Biochemist: The target is a glycosyltransferase family 2 protein from Roseburia: MSEKVSVIVSVHNVAPFVAKCIESIGNQEYQNLEIILIDDGSTDNSGEICDVFAKKDNRIRVIHKRNAGVSAARNTGIEACTRDDICFVDGDDYVIPDYVRKLFLLQ

The starting nanobody, numbered sequentially like the target, is: EVQLVESGGGLVQAGGSLGLSCSASGLVSSILETGWYRQAPGKQREFVARIVRSGRTIYADTVKGRFTISRDNAKNTVYLQMNSLKPEDTAVYYCSSISDDGRTYWGQGTLVTVSS

Folding the sequences together gives this model.
Amino acid sequence: MSEKVSVIVSVHNVAPFVAKCIESIGNQEYQNLEIILIDDGSTDNSGEICDVFAKKDNRIRVIHKRNAGVSAARNTGIEACTRDDICFVDGDDYVIPDYVRKLFLLQ
Amino acid sequence: EVQLVESGGGLVQAGGSLGLSCSASGLVSSILETGWYRQAPGKQREFVARIVRSGRTIYADTVKGRFTISRDNAKNTVYLQMNSLKPEDTAVYYCSSISDDGRTYWGQGTLVTVSS
Repeated sequence: MSEKVSVIVSVHNVAPFVAKCIESIGNQEYQNLEIILIDDGSTDNSGEICDVFAKKDNRIRVIHKRNAGVSAARNTGIEACTRDDICFVDGDDYVIPDYVRKLFLLQ
Repeated sequence: EVQLVESGGGLVQAGGSLGLSCSASGLVSSILETGWYRQAPGKQREFVARIVRSGRTIYADTVKGRFTISRDNAKNTVYLQMNSLKPEDTAVYYCSSISDDGRTYWGQGTLVTVSS
């Protein structure tokens, strides 16, 4: 069975890390993804970096919002997502190439 | 932490209807969404439906038009109304909730058997 997955990324002041984070998600073995980047009121270049990636990959959407913390950012992502399954990735982290497959397709 | 308890499973004939309930307790204010998954013997668990805080709903293509998810916030309970049931809907149905800590919580499941 083929399930569509939404990946919600919380982003706040993680400019040194966020490009690697987004690349690791975009390069997943499982490619049928909706990628939602929630820029939670970043004051560094995090938001701009997110926008650059959204122009390069049509699976990526960016939502810019006022800073309200990770709980609110995750909720914003949940409200916006459209796919069957959801997972969260923090913007200062990255994921291995089979992360989505292991979470949802091997369960 | 959140605890989930499903109820309402049972045996029903094809074409029939059945309502499931998922009662949440614990830190229910942390819940971002609640959903239903199902797993038939020897098969992978599959998404059925979910409802987010705003009340927006998402359904798997296989159940659209037949199943309805709803929520009663006063009772901390999410419902799955299943109509026009088919034998292929036979499965253990699990309630799940995603919390704002990023964790997913699961109930123990309730069995639905649809006979032909």

Structural biologist: All structures and binding effects here are computed estimates that only experiments could confirm.

Biochemist: Suppose the nanobody carries R50K and I58V. Would it become a poorer binder?

Structural biologist: Yes, a much poorer one, by prediction. In CDR2, R50 hydrogen-bonds to the backbone of target R83 and D84 and rests against I86, while I58 only grazes target T82. The variant has no reliable placement. Lysine may be unable to reproduce arginine's spread of hydrogen-bond donors, though either mutation could be responsible.

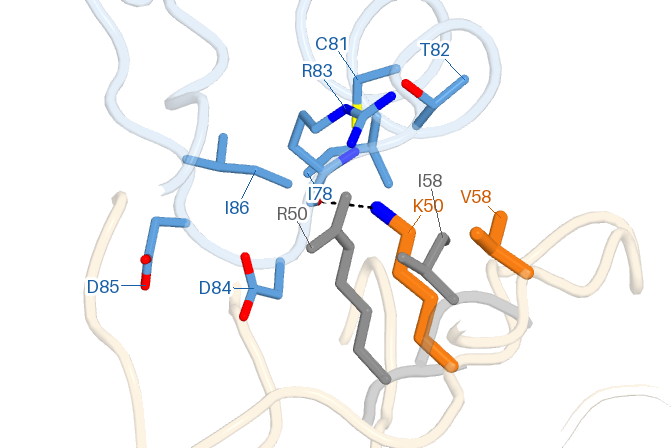
R50K and I58V near target T82, R83, D84 and I86, with old side chains gray, new ones orange and target residues blue. Dashes in these pictures mark polar contacts in a single prediction; some don't hold up in repeat predictions, and the text doesn't count them.

Biochemist: What happens to binding if we go with V52M?

Structural biologist: Predicted binding gets weaker. V52, in CDR2, sits against target I78 and E79. With methionine the binding mode becomes uncertain, so a long, flexible chain perhaps fits this spot less well than compact valine.

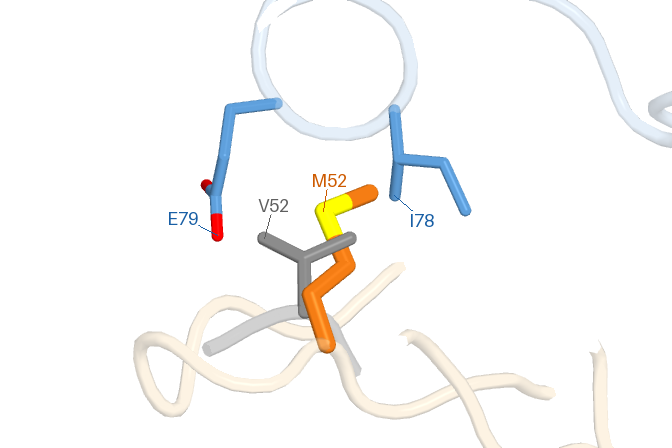
V52M beside target I78 and E79.

Biochemist: Does S99I reduce the binder's affinity?

Structural biologist: Yes, computed affinity decreases. S99, in CDR3, merely brushes target F88, and the isoleucine variant lacks a dependable pose. So faint a contact explains little, though a bulky, branched residue might disturb the loop.

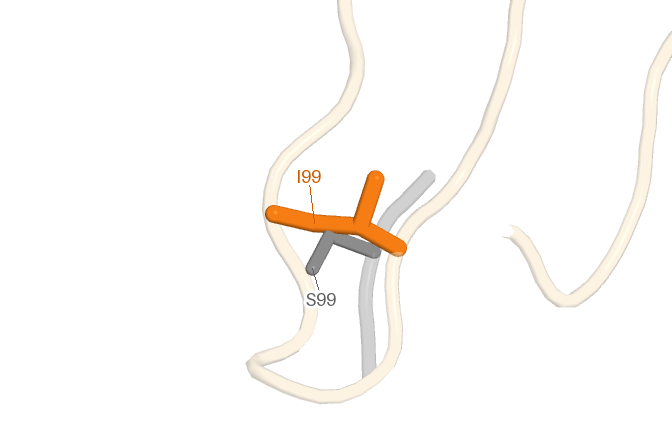
S99I, with no target residue close enough to draw.

Biochemist: Does pairing S54N with D101S favour binding or disfavour it?

Structural biologist: It strongly disfavours it in the prediction. CDR2's S54 hydrogen-bonds to target E79 through both backbone and side chain, and CDR3's D101 bonds through its backbone to target R74. No convincing complex emerges for the variant. Asparagine may spoil the hydroxyl's geometry, or removing an acid near R74 may hurt.

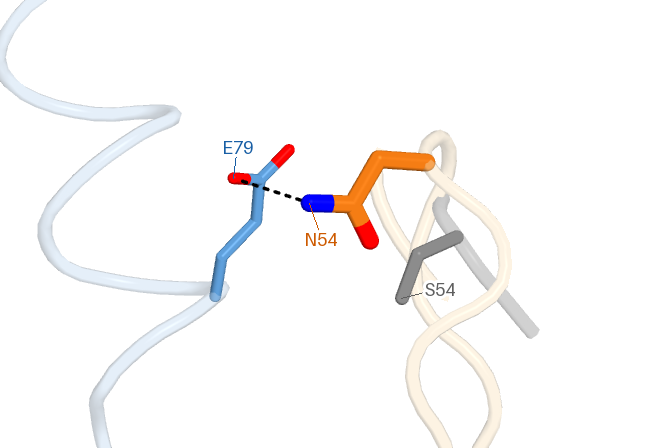
S54N beside target E79.

Biochemist: Does combining S99I with D100Y undermine what the parent sequence, our best so far, does well?

Structural biologist: Yes, it is predicted to undermine it badly. CDR3's D100 nestles against target S71 and hydrogen-bonds to it, while its backbone bonds to target R74. The variant cannot be placed with confidence. Tyrosine may be too large for this polar site, but S99I is already unfavourable alone.

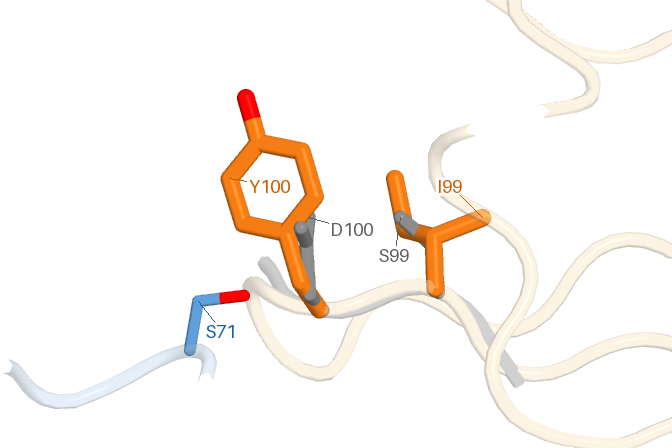
D100Y and S99I laid onto the parent's pose, with target S71.

Biochemist: How would you classify E33L with I58K for affinity: enhancing, neutral or detrimental?

Structural biologist: Enhancing, as modelled, so this becomes the parent sequence. In CDR1, L33 meets target I78 as glutamate did, but offers that hydrophobic residue a nonpolar partner. Where I58 hardly reached the target, K58 lies along T82, R83 and D84 and forms a salt bridge with D84. Either mutation could drive the gain, which comes despite binder R53 losing its backbone bond to target E79 and binder I98 losing contact with target I78.

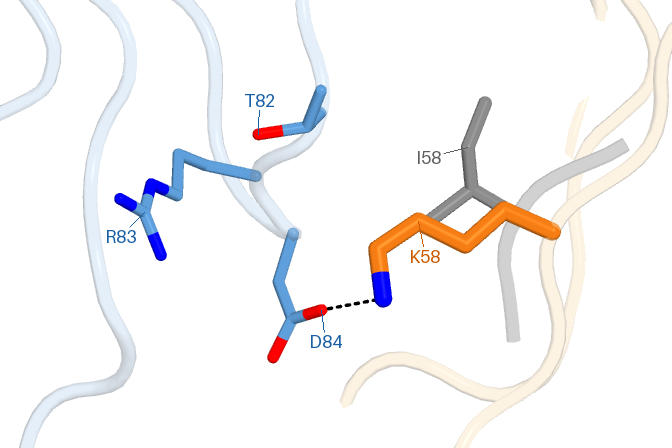
I58K beside target T82, R83 and D84.

Biochemist: Suppose L33N and R53N are added. Would this become a poorer binder?

Structural biologist: Yes, a far poorer one is expected. L33 leans on target I78, whereas CDR2's R53 now only skims target N75 and E79. The variant finds no clear pose. Putting a polar amide against I78 is a plausible cost, although R53N may contribute.

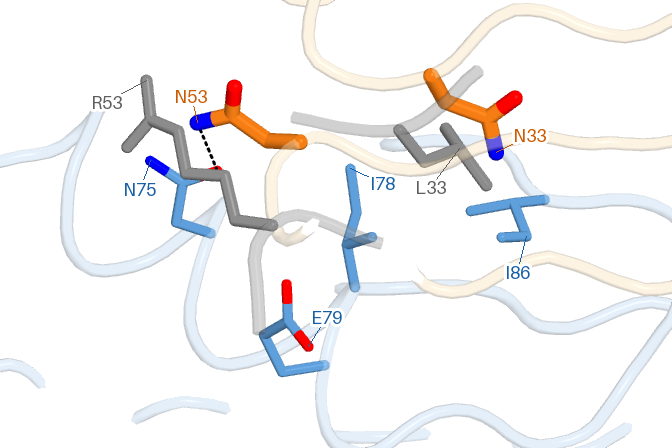
L33N and R53N near target N75, I78, E79 and I86.

Biochemist: What happens to binding with S99A and D101E?

Structural biologist: It improves in the prediction, and both mutations carry forward. A99 brushes target F88 just as serine did, and E101 keeps the backbone bond to target R74. Elsewhere, binder K58 gains a hydrogen bond to the backbone of target T82. The local contacts don't explain the improvement, but the pair does preserve a small residue at 99 and an acid at 101.

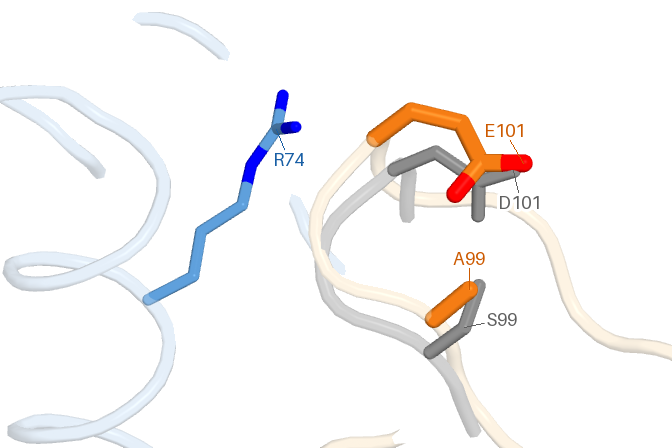
D101E and S99A, with target R74.

Biochemist: Does E101Q with G102W reduce affinity?

Structural biologist: Yes, predicted affinity falls sharply. In the parent sequence, E101's backbone bonds to target R74, and its CDR3 neighbour G102 lightly touches target R74 and F88. The variant's position is unresolved. Tryptophan could crowd a space that suits glycine, while glutamine removes a charge that may complement R74.

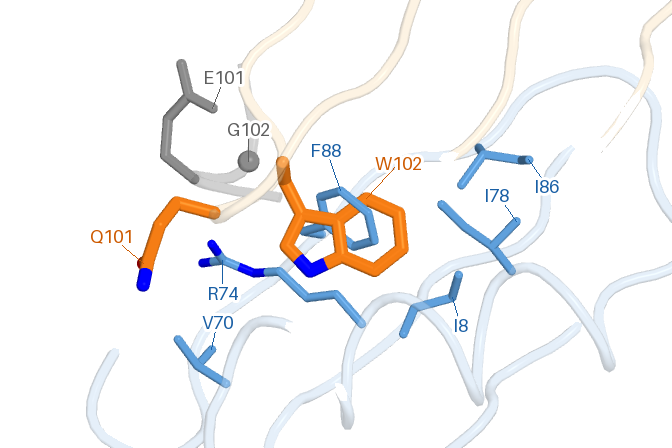
G102W and E101Q laid onto the parent's pose, near target V70, R74, I78, I86 and F88.

Biochemist: Does L32K favour binding or disfavour it?

Structural biologist: It heavily disfavours it, by computation. CDR1's L32 fits against R74, N75 and I78 on a target helix, and lysine leaves no trustworthy pose. I infer that a positive charge is unwelcome against hydrophobic I78 and beside positive R74.

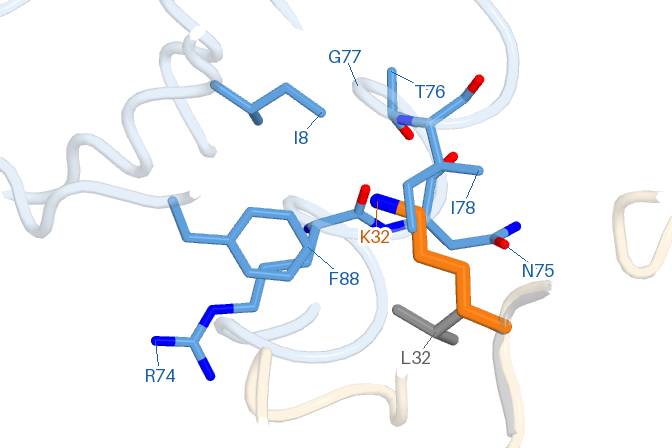
L32K laid onto the parent's pose, near target R74, N75, I78 and F88.

Biochemist: Does T34I undermine what the parent sequence does well?

Structural biologist: No, it is predicted to build on it, and it joins the parent sequence. Neither threonine nor isoleucine at this CDR1 position makes steady contact with the target, and binder R50 even loses its packing against target I86. The contacts offer no explanation; better packing within the nanobody is only a guess.

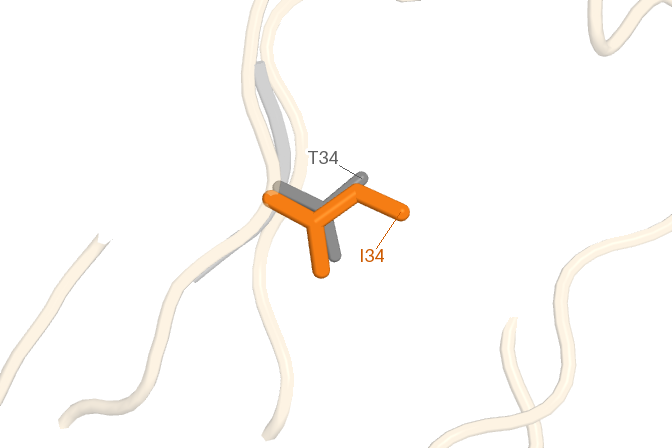
T34I, with no target residue near enough to show.

Biochemist: Is K58T with E101W enhancing, neutral or detrimental?

Structural biologist: Markedly detrimental, as modelled. K58 supplies the salt bridge to target D84, the bond to T82's backbone and packing from T82 to D84; T58 retains just a glancing touch on T82. W101 keeps the backbone bond to target R74 but gives up the negative charge. Losing lysine's contacts looks the likelier cause, though this step doesn't separate the two.

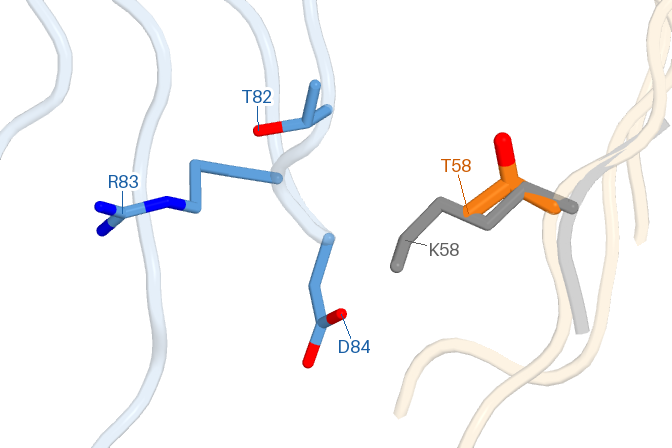
K58T beside target T82, R83 and D84.

Biochemist: Suppose L33Y is present. Would the binder become poorer?

Structural biologist: Yes, much poorer in the prediction. Tyrosine keeps leucine's contact with target I78 and also reaches I86, but the binder's framework residue Y37 loses a hydrogen bond to the backbone of target D84. The larger ring may push the surrounding interface out of alignment, so touching more of the target need not help.

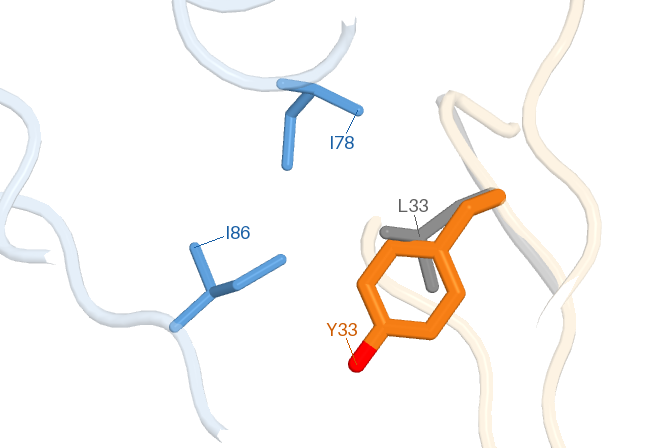
L33Y beside target I78 and I86.

Biochemist: What happens if we go with V52D and S54K?

Structural biologist: Modelled binding gets far weaker. V52's packing against target I78 and E79 and S54's hydrogen bonds to E79 give way to an uncertain pose. Aspartate would put a negative charge beside both a hydrophobic residue and another acid. Lysine might pair with E79 in principle, but it replaces a short, well-placed hydroxyl. Either could be at fault.

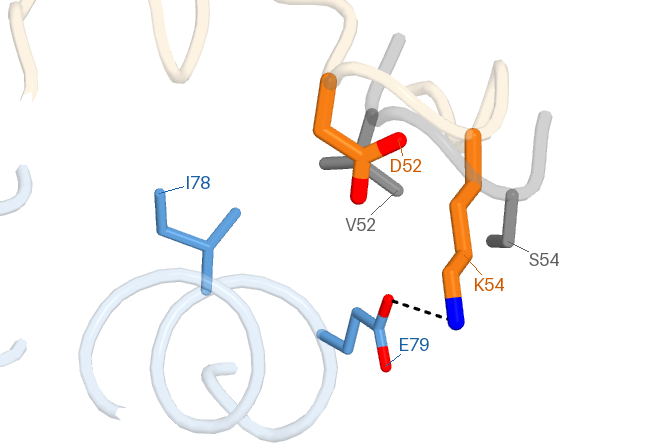
V52D and S54K beside target I78 and E79.

Biochemist: Does I98F with G102E reduce affinity?

Structural biologist: Yes, expected affinity drops steeply. CDR3's I98 rests on the target's strand residues I86 and F88, with G102 at the fringe of target R74 and F88. The variant settles into no credible arrangement. Phenylalanine may overfill the hydrophobic patch, or the loop may need glycine's small size and flexibility.

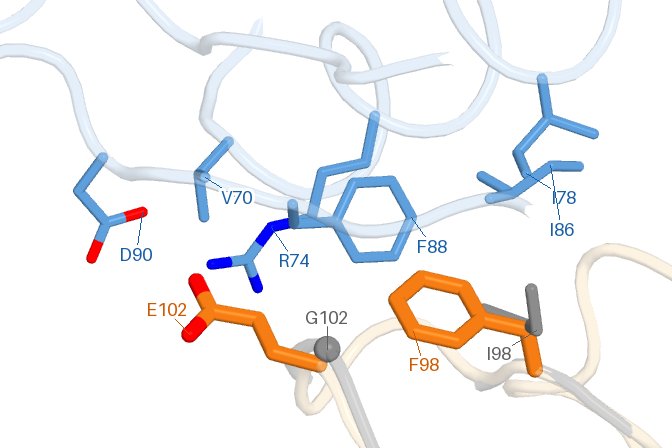
I98F and G102E laid onto the parent's pose, near target R74, I78, I86 and F88.

Biochemist: Does L32V with K58N favour binding or disfavour it?

Structural biologist: It greatly disfavours predicted binding, and no pose is well supported. Valine may be too short to match L32's packing against target R74, N75 and I78, while neutral asparagine cannot make K58's salt bridge to target D84. Their separate costs are unknown.

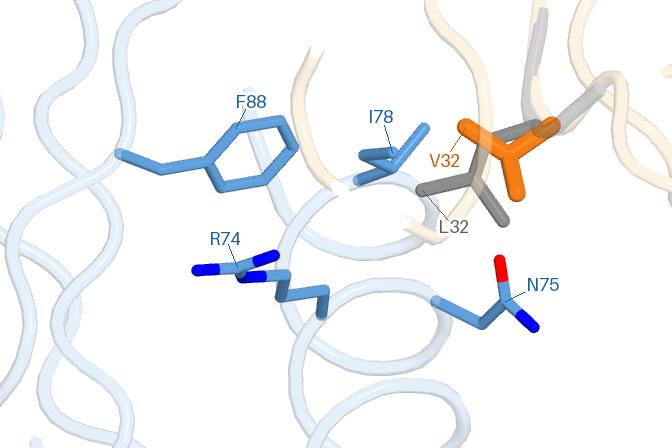
L32V near target R74, N75, I78 and F88.

Biochemist: Which design is best overall?

Structural biologist: The one carrying E33L, T34I, I58K, S99A and D101E, which has a confidently modelled interface and is predicted to bind far better than the start: EVQLVESGGGLVQAGGSLGLSCSASGLVSSILLIGWYRQAPGKQREFVARIVRSGRTKYADTVKGRFTISRDNAKNTVYLQMNSLKPEDTAVYYCSSIADEGRTYWGQGTLVTVSS

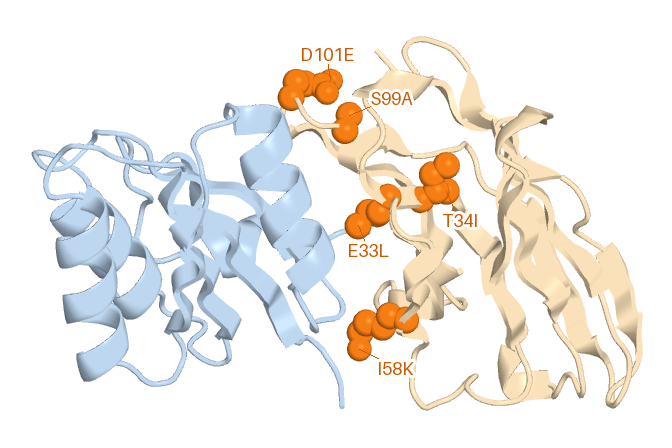
The final complex, with the target pale blue, the binder pale orange and side chains that differ from the start as orange spheres.

Biochemist: What does this target want from a binder?

Structural biologist: The predictions favour moderately sized aliphatic side chains over its hydrophobic patch: binder L32, L33 and V52 around target I78, and binder I98 against target I86 and F88.

Around that patch, they favour well-placed polar partners. Binder K58 reaches target D84 and T82, R50 bonds to the backbone of target R83 and D84, and Y37 engages target D84 and D85. Binder S54 and the backbone of R53 hold target E79, while R56 bonds to the target backbone at I78, E79 and C81. Binder D100 meets target S71 and, like E101, bonds to R74 through its backbone. The best design also keeps binder positions 99 and 102 small, with isoleucine at 34 helping for reasons the contacts don't reveal.

The predictions argue against lysine at binder position 32, tyrosine at 33, methionine at 52 and isoleucine at 99, each unfavourable alone. More tentatively, because these mutations come in pairs, avoid polar replacements facing target I78, aromatic bulk in CDR3, loss of the acid at binder position 101, and replacement of R50, S54 or K58.